# Side-chain choices for a minibinder against a Heliobacteriaceae tetraphosphatase

A lone phenylalanine sits in the middle of this site, in a small hydrophobic patch bordered by arginines and glutamates. The target is bis(5'-nucleosyl)-tetraphosphatase (symmetrical) from Heliobacteriaceae, and the binder is a 72-residue miniprotein that lays two helices across the patch. Nothing here has been assayed: all structures and effects on binding are model predictions.

Target sequence: MILLGDWQAISRRLQEDLAREMSPRRFIHTVGTGETAYRLAVQWGADPERARLAALAHDIAREWPSDRLLQACEEAGVPLEPWERNQVELLHGYAGAWWAAKVYRLDDDEVLKAVRHHTIGHPGMALLEKIVYLADKIEPNRAYKGVDRLRKLAGQSLDSAVLACLDQAIEHVLRKGGLLHPLTVETRNRLILERKREGMDSQQHIEKTTEKPNR

Starting binder: MTRIEELEAELRAVKRDERAMIIALNRRLIELEEAGAPQALFFKALKDLAREDDGFEREIDRIERLLREERA

A model of the two together, with the target as the first chain:
Amino acid sequence: MILLGDWQAISRRLQEDLAREMSPRRFIHTVGTGETAYRLAVQWGADPERARLAALAHDIAREWPSDRLLQACEEAGVPLEPWERNQVELLHGYAGAWWAAKVYRLDDDEVLKAVRHHTIGHPGMALLEKIVYLADKIEPNRAYKGVDRLRKLAGQSLDSAVLACLDQAIEHVLRKGGLLHPLTVETRNRLILERKREGMDSQQHIEKTTEKPNR
Amino acid sequence: MTRIEELEAELRAVKRDERAMIIALNRRLIELEEAGAPQALFFKALKDLAREDDGFEREIDRIERLLREERA
């Protein structure tokens, strides 16, 4: 059992292992994601070392062959729907979280959730999950059209940036005619509803302290 | 030694050199982080790492192409 607060040592061991095991391009992305998650965590009030560790771990299983991904999910007890069996690459978050817990003995539910949910999303993502999801999309080695807009948005509002990334992911799948994961859609919609509720709460507070506004 | 054996040895050496470079540069990234270096230096190191990786990729592609031609 690894002691809580020893995140830097685990991150160093993991990063050294990944330098030996990943393709160089995937490794460079992974390190960039780790540093980006650290910076976002400092900015948005999460634990920066836990964010770095989750980000370093997010792609552990990214280059695994399909049969290994399926076997890992079976061993992890992850029930798979037909769309997941038809897009096995989407499973690397689940497989990676399971492997990180097994090999690196990570015993932190929030870190494991951030790894698990970084590809598809998950309805009601916590702060750390949002940070890793976003960091994966905007780290400095990303060069796709629109990434600079997302980086600017990330400095202004975490939720707005995450929503924009979810929208972009959905648009990409639709443009390619691919299978759209139901949880990605649910994640997007839950975030919209959460922001509406917060806006409603603010409006109700204003109404209680001022004259009744127009509808 | 055959032409194929010479190319296979060269390919192994290039892949070994690429891996060694990645491992050494990773140590430098860790040192920058531990020293609290400015973020700009960390990202510059990442860009340099990506550039070196492109060079190794091109050399590996070249040797693999030659092996296919010799084996044909």
């Amino acid at each position: 059992m690894i002691l809580l607060g020893d995140w830097q040592a685990i991150s160093r061991r993991l990063q050294e292992d990944l330098a030996r095991e990943m393709s160089p391009r995937r490794f460079i992305h992974t390190v960039g994601t780790g540093e980006t998650a650290y910076r976002l965590a400092v900015q948005w009030g999460a634990d920066p070392e836990r964010a770095r560790l989750a980000a370093l771990a997010h792609d552990i299983a990214r280059e695994w062959p399909s049969d290994r991904l399926l076997q890992a999910c079976e061993e992890a007890g992850v029930p798979l729907e037909p769309w997941e069996r038809n897009q096995v690459e989407l499973l690397h978050g689940y497989a990676g979280a399971w492997w990180a817990a097994k090999v690196y003995r990570l015993d932190d539910d929030e870190v494991l959730k951030a790894v698990r949910h970084h590809t598809i999303g998950h309805p009601g993502m916590a702060l750390l999950e949002k940070i890793v999801y976003l960091a994966d999309k905007i780290e400095p080695n990303r060069a796709y059209k629109g990434v600079d807009r997302l980086r600017k948005l990330a400095g202004q509002s975490l939720d707005s940036a995450v929503l924009a990334c979810l929208d972009q992911a959905i648009e990409h799948v639709l443009r390619k005619g691919g299978l759209l994961h139901p949880l990605t859609v649910e994640t997007r919609n839950r975030l919209i509803l959460e922001r509406k509720r917060e806006g409603m709460d603010s409006q109700q507070h204003i109404e209680k302290t001022t004259e009744k506004p127009n509808r | 030694m055959t032409r194929i054996e010479e190319l296979e040895a060269e390919l192994r050496a290039v892949k070994r050199d690429e891996r060694a470079m990645i491992i050494a540069l990773n140590r430098r990234l860790i040192e920058l982080e531990e020293a609290g270096a400015p973020q700009a230096l960390f990202f510059k190191a990442l860009k340099d790492l990506a550039r070196e990786d492109d060079g190794f990729e091109r050399e590996i592609d070249r040797i693999e192409r030659l092996l296919r031609e010799e084996r044909a």

Binder helix 1 runs along the target from R12 to F27, while helix 2 covers the stretch from R25 to E35 and reaches the target's loop residue P140. Each mutant is built on and compared with the reference, meaning the best design so far. At first that is the starting binder.

## N26R/E33D

The predicted effect of N26R/E33D on binding, judged against the reference, is a reduction. Both positions are on helix 1. Binder N26 hydrogen-bonds to target Q15 and rests against A19 and F27. The longer arginine still touches Q15, but leaves those two hydrophobic residues for a salt bridge with target E16 and a hydrogen bond to the backbone of R12.

At binder position 33, the shorter acid switches its salt bridge from target R52 to R12. Binder I23, I30 and F42 each lose packing too. The new polar contacts may not repay the lost fit, though the two mutations cannot be judged separately. Neither is kept.

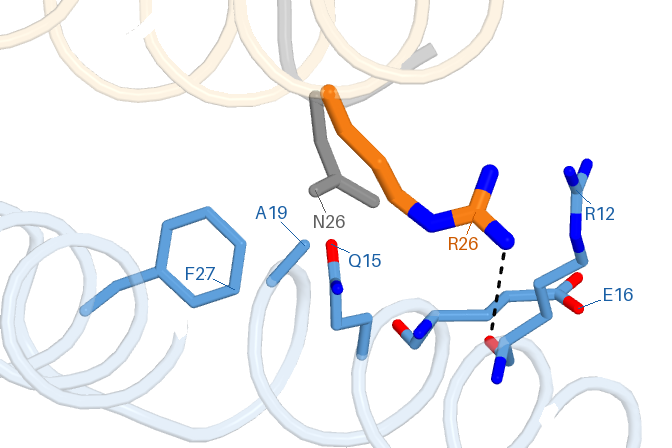
N26R with target R12, Q15, E16, A19 and F27; close-ups show the old side chain in gray, the new one in orange and target residues in blue. Throughout, dashed lines are the polar contacts of just the one model drawn; only those that persist from model to model count as bonds in the text.

## R19V

Following R19V, the target is expected to be bound far worse than by the reference. Binder R19, on helix 1, hydrogen-bonds to the backbone of target A19 and M22 and lies against R20. Backbone carbonyls near the end of a helix make good partners for arginine. Valine has neither the reach nor the hydrogen-bond donors, which may be why the model cannot place this mutant reliably. The arginine stays.

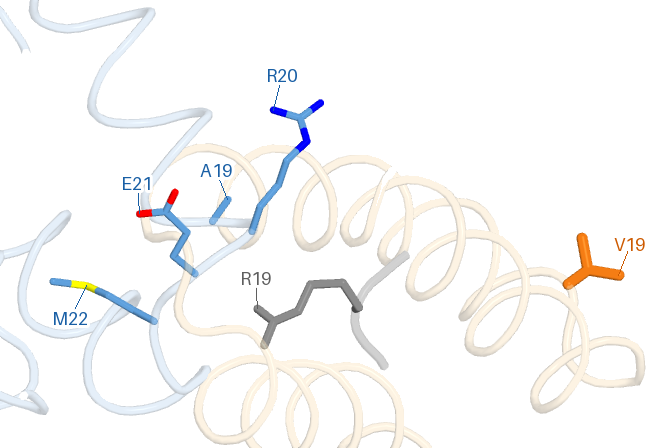
R19V with target A19, R20, E21 and M22.

## E34W

Where E34W is made, the binder's predicted affinity drops sharply. Binder E34, late in helix 1, forms a salt bridge with target R12, whereas the mutant has no convincing bound arrangement. Tryptophan can stack against arginine, but here that apparently does not make up for the lost charge and added bulk. The reference is unchanged.

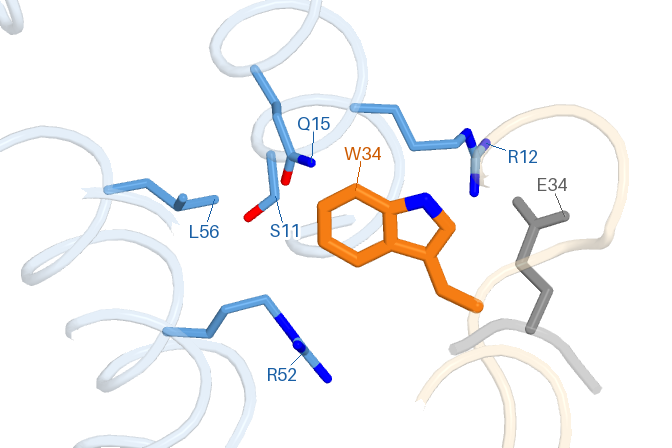
E34W with target S11, R12, Q15, R52 and L56.

## F42V/L46D

Per the model, F42V/L46D probably impairs recognition of the target severely. On helix 2, binder F42 and L46 both cover target V31, and F42 also leans on E35. No dependable complex emerges for the mutant. Valine shrinks the hydrophobic cover, and aspartate would put a charge against a nonpolar surface near an acidic residue. Either could be responsible, and both are dropped.

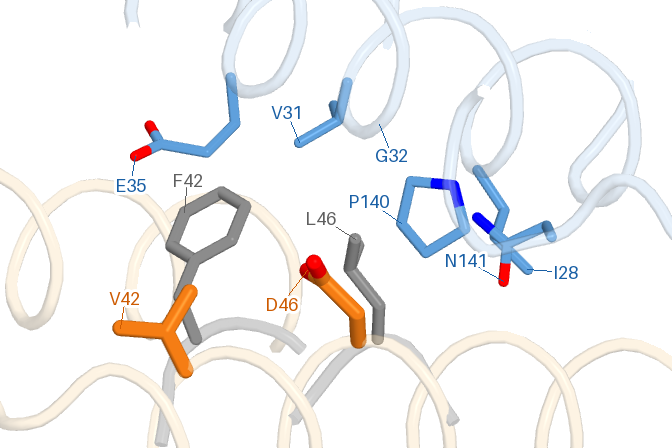
F42V/L46D with target I28, V31, G32, E35, P140 and N141.

## L29I/E34F

Computed binding after L29I/E34F is far worse than that of the reference. On helix 1, binder L29 only grazes target Q15 and V31, while E34 pairs with target R12. The mutant's placement is too uncertain to read new contacts from. The resemblance to E34W points to the lost salt bridge, although L29I may contribute. Neither mutation goes forward.

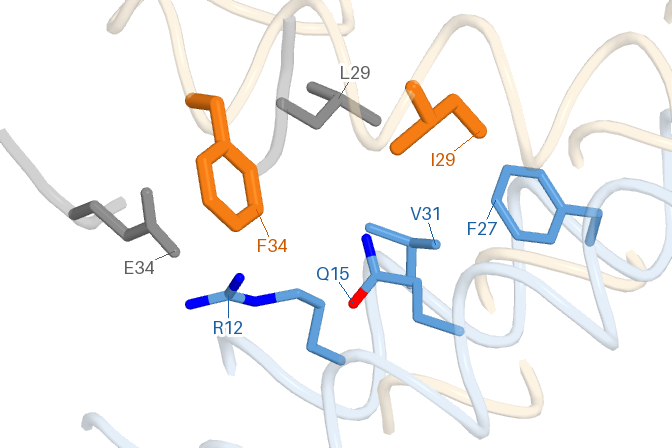
L29I/E34F with target R12, Q15, F27 and V31.

## I30M/L49P

For I30M/L49P, the model expects binding to fall steeply. Binder I30 on helix 1 sits against target R12 and E16, and binder L49 on helix 2 against target F27 and I28. The mutant settles into no clear binding mode. Proline is the natural suspect because it interrupts a helix's backbone hydrogen bonds, but the flexible methionine cannot be cleared. The pair is discarded.

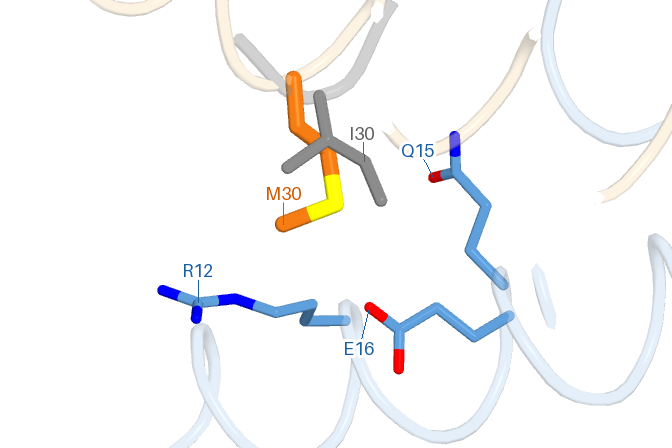
I30M with target R12, Q15 and E16.

## L46I

The modelled effect of L46I on binding, judged against the reference, is a large improvement. Leucine at this helix 2 position contacts target V31, while isoleucine reaches V31, G32 and E35. The two side chains are isomers, so shape is the likely explanation. Isoleucine branches closer to the backbone, which may suit the shallow surface that a glycine leaves on the target helix.

Elsewhere, binder I22, L29 and E34 gain packing against target I28, V31 and R12, respectively. In exchange, binder F42 loses target V31, binder D53 loses target P24, and binder E57 gives up its salt bridge with target R25. The L46I mutant becomes the reference.

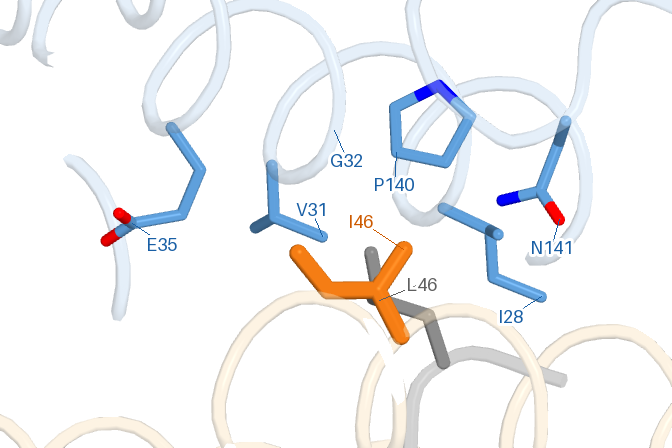
L46I with target I28, V31, G32, E35, P140 and N141.

## N26V

Following N26V, the target is predicted to be bound much more weakly than by the reference. Binder N26 hydrogen-bonds to target Q15 while fitting against A19 and F27. Valine cannot make that bond, and the model finds no trustworthy docking for it. Together with the earlier arginine mutant, this suggests a need for a compact polar side chain. The asparagine is retained.

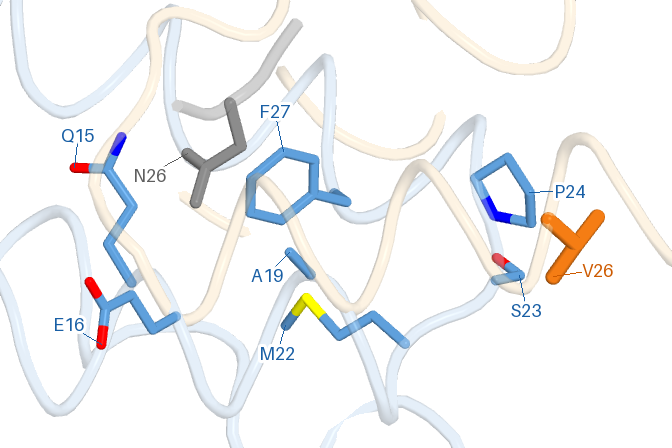
N26V with target Q15, E16, A19, M22, S23, P24 and F27.

## I30Q

Where I30Q is made, computed affinity falls a long way. Binder I30 lies against target R12 and E16, which are charged at their tips but have nonpolar stems. Glutamine could in principle hydrogen-bond to either, yet no well-defined complex results. Hydrophobic contact with the stems may be what matters here, and I30 stays in the reference.

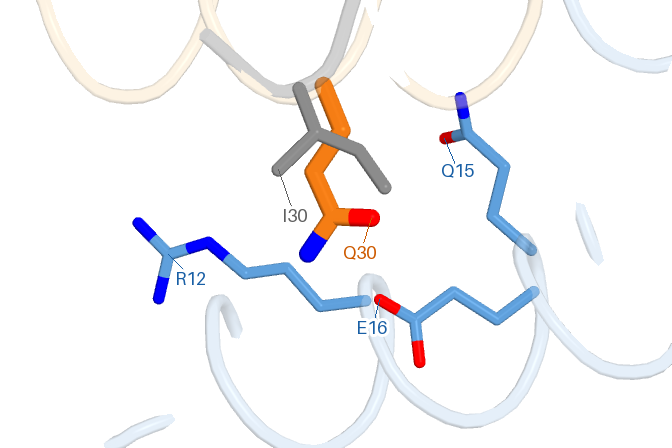
I30Q with target R12, Q15 and E16.

## I30H

Per the model, I30H probably does serious harm to recognition of the target. A flat, polar ring replaces the branched hydrocarbon facing target R12 and E16, and the binder's position is again unresolved. Histidine and glutamine differ in shape but share polarity, which supports the idea that this spot prefers an aliphatic side chain. The mutation is not kept.

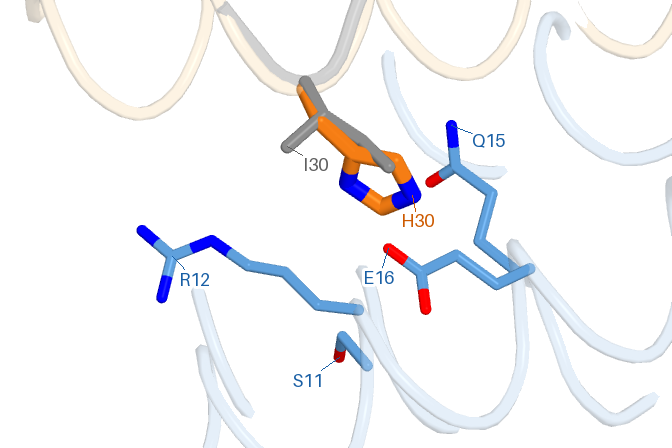
I30H with target S11, R12, Q15 and E16.

## I23F

Predicted binding after I23F is better than that of the reference. In the L46I background, binder I23 on helix 1 hardly reaches target A19 and R20. Phenylalanine packs against both, plausibly because its ring spans the gap to the alanine methyl group and the arginine side chain.

Binder E33 also gains a salt bridge with target R12, and binder Q39 a hydrogen bond to target E35. Binder R19, I30 and E34 lose packing against target R20, E16 and R12, respectively. The reference now carries I23F/L46I.

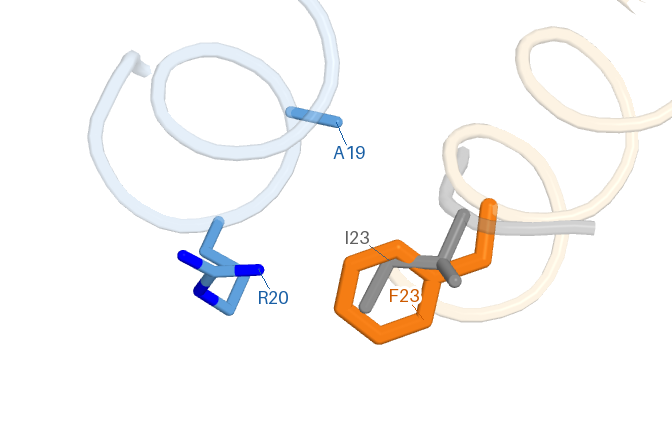
I23F with target A19 and R20.

## I22D

For I22D, the model expects binding to fall heavily. Binder I22, on helix 1, nestles among target A19, P24, F27 and I28 at the heart of the hydrophobic patch. Aspartate keeps only P24, and the whole binder shifts, probably because burying a carboxylate there is costly.

In the shifted complex, binder R19 loses its hydrogen bonds to the backbone of target A19 and M22, and binder N26 takes them over. Binder E18 leaves target P24, while binder L29 meets target I28. The reference keeps its isoleucine.

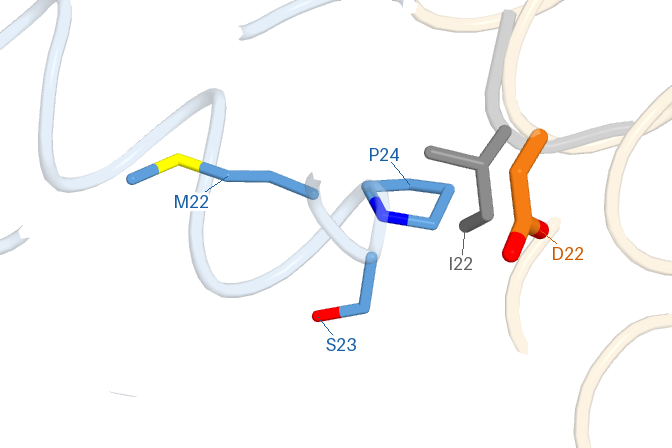
I22D with target M22, S23 and P24.

## K47A

The computed effect of K47A on binding, judged against the reference, is about neutral. Binder K47, on helix 2, rests on target P140, whereas alanine makes no lasting contact. Binder L25 picks up target F27, while binder Q39 and I46 lose packing against target R39 and E35, respectively. Either the lysine contributes little or these changes cancel. The reference remains I23F/L46I.

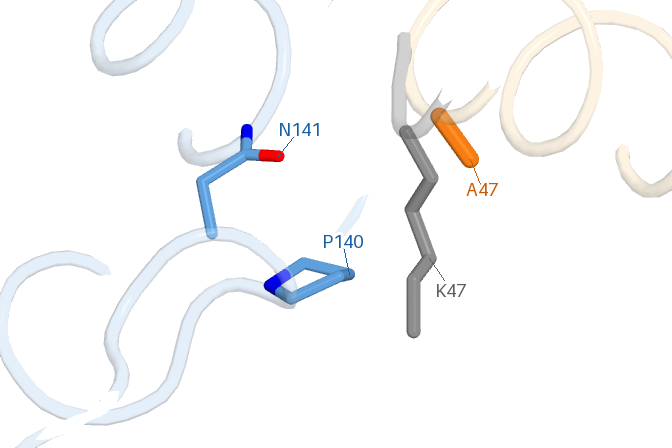
K47A with target P140 and N141.

## R19A/E57K

Following R19A/E57K, the target is expected to be bound far less well than by the reference. Alanine removes the binder arginine that hydrogen-bonds to the backbone of target A19 and M22 and now also touches P24. On helix 2, E57K reverses a charge near target R25. The model offers no reliable complex, and since both changes are plausible liabilities, this mutant alone cannot apportion the loss. Neither is adopted.

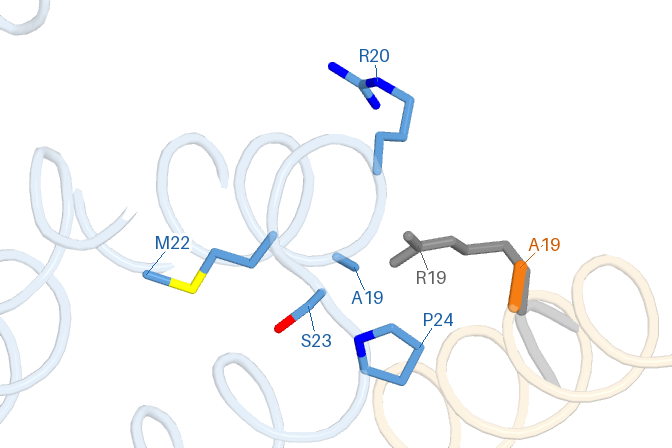
Binder mutation R19A with target A19, R20, M22, S23 and P24.

## K47A/L49A

Where K47A/L49A is made, the binder's predicted affinity climbs. Binder position 47 again lets go of target P140, and position 49 goes from packing against target I28 to merely brushing it. Since K47A alone is neutral in the same background, the gain appears to come from L49A, by itself or in combination.

The contacts do not explain this result: the only new one, binder L25 against target F27, also appears with K47A alone. Both alanines join the reference.

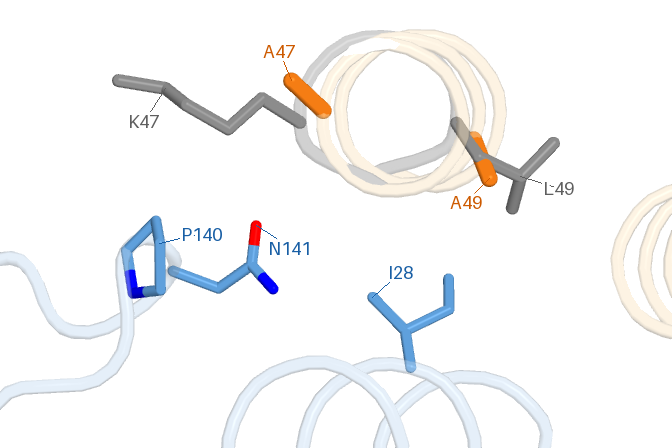
K47A/L49A with target I28, P140 and N141.

## E57K

Per the model, E57K probably impairs recognition of the target badly. Binder E57 makes only marginal contact with target R25, yet with lysine there the binder cannot be placed with confidence. Electrostatics is a likely cause, since a positive charge could repel R25 and compete for its partners, binder D53 and D54. E57K might therefore account for the R19A/E57K result without any help from R19A. The glutamate stays.

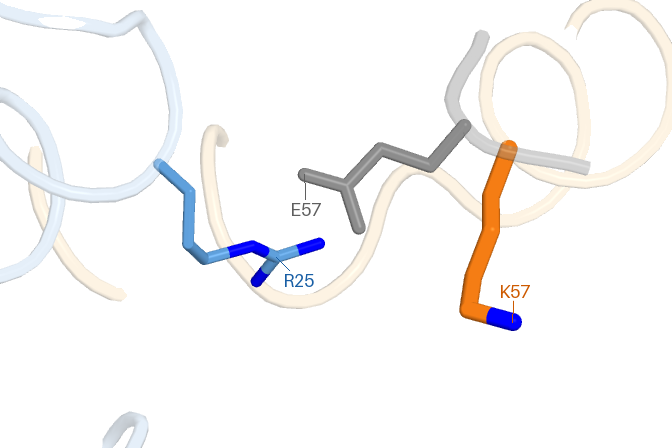
E57K with target R25.

## I23F/L46I/K47A/L49A

The best design of the series carries I23F/L46I/K47A/L49A. It is predicted to bind far better than the starting binder, and its interface is modelled with confidence.

Final binder: MTRIEELEAELRAVKRDERAMIFALNRRLIELEEAGAPQALFFKAIADAAREDDGFEREIDRIERLLREERA

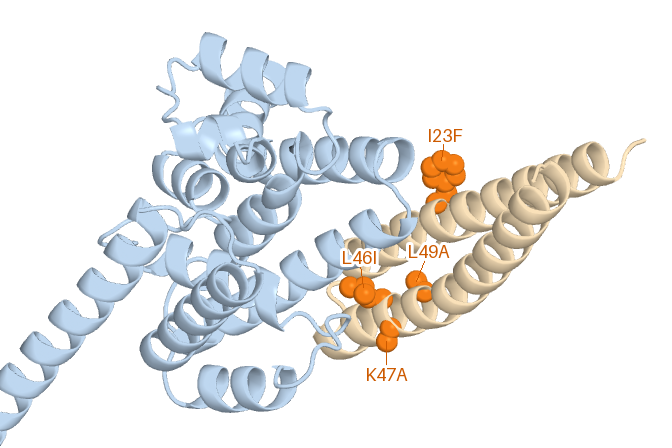
The whole final complex, with the target in pale blue, the binder in pale orange and the side chains that differ from the start as orange spheres.

## What this target wants from a binder

In the middle of the site, the predictions favor hydrophobic side chains of a fitting shape: binder I22 in the patch around target F27, and binder I46 over target V31 and G32. They also favor an aromatic ring at binder position 23 and isoleucine at 30. Binder F42 and F43 flank target E35, though neither is tested alone. More bulk is not always better, as the alanines at binder positions 47 and 49 show.

Around that core, the predictions favor specific polar partners: binder R19 for the backbone of target A19 and M22, and binder N26 for target Q15. Acids face an arginine at each end of the site, with binder E33 and E34 at target R12, and binder D53, D54 and E57 near target R25.

The changes to avoid, on these predictions, are an acid at binder position 22, polar residues at 30, valine in place of the hydrogen-bonding side chains at 19 or 26, an aromatic at 34, and a positive charge at 57. Aspartate at 46 and proline at 49 also look risky, although each appears only alongside another mutation.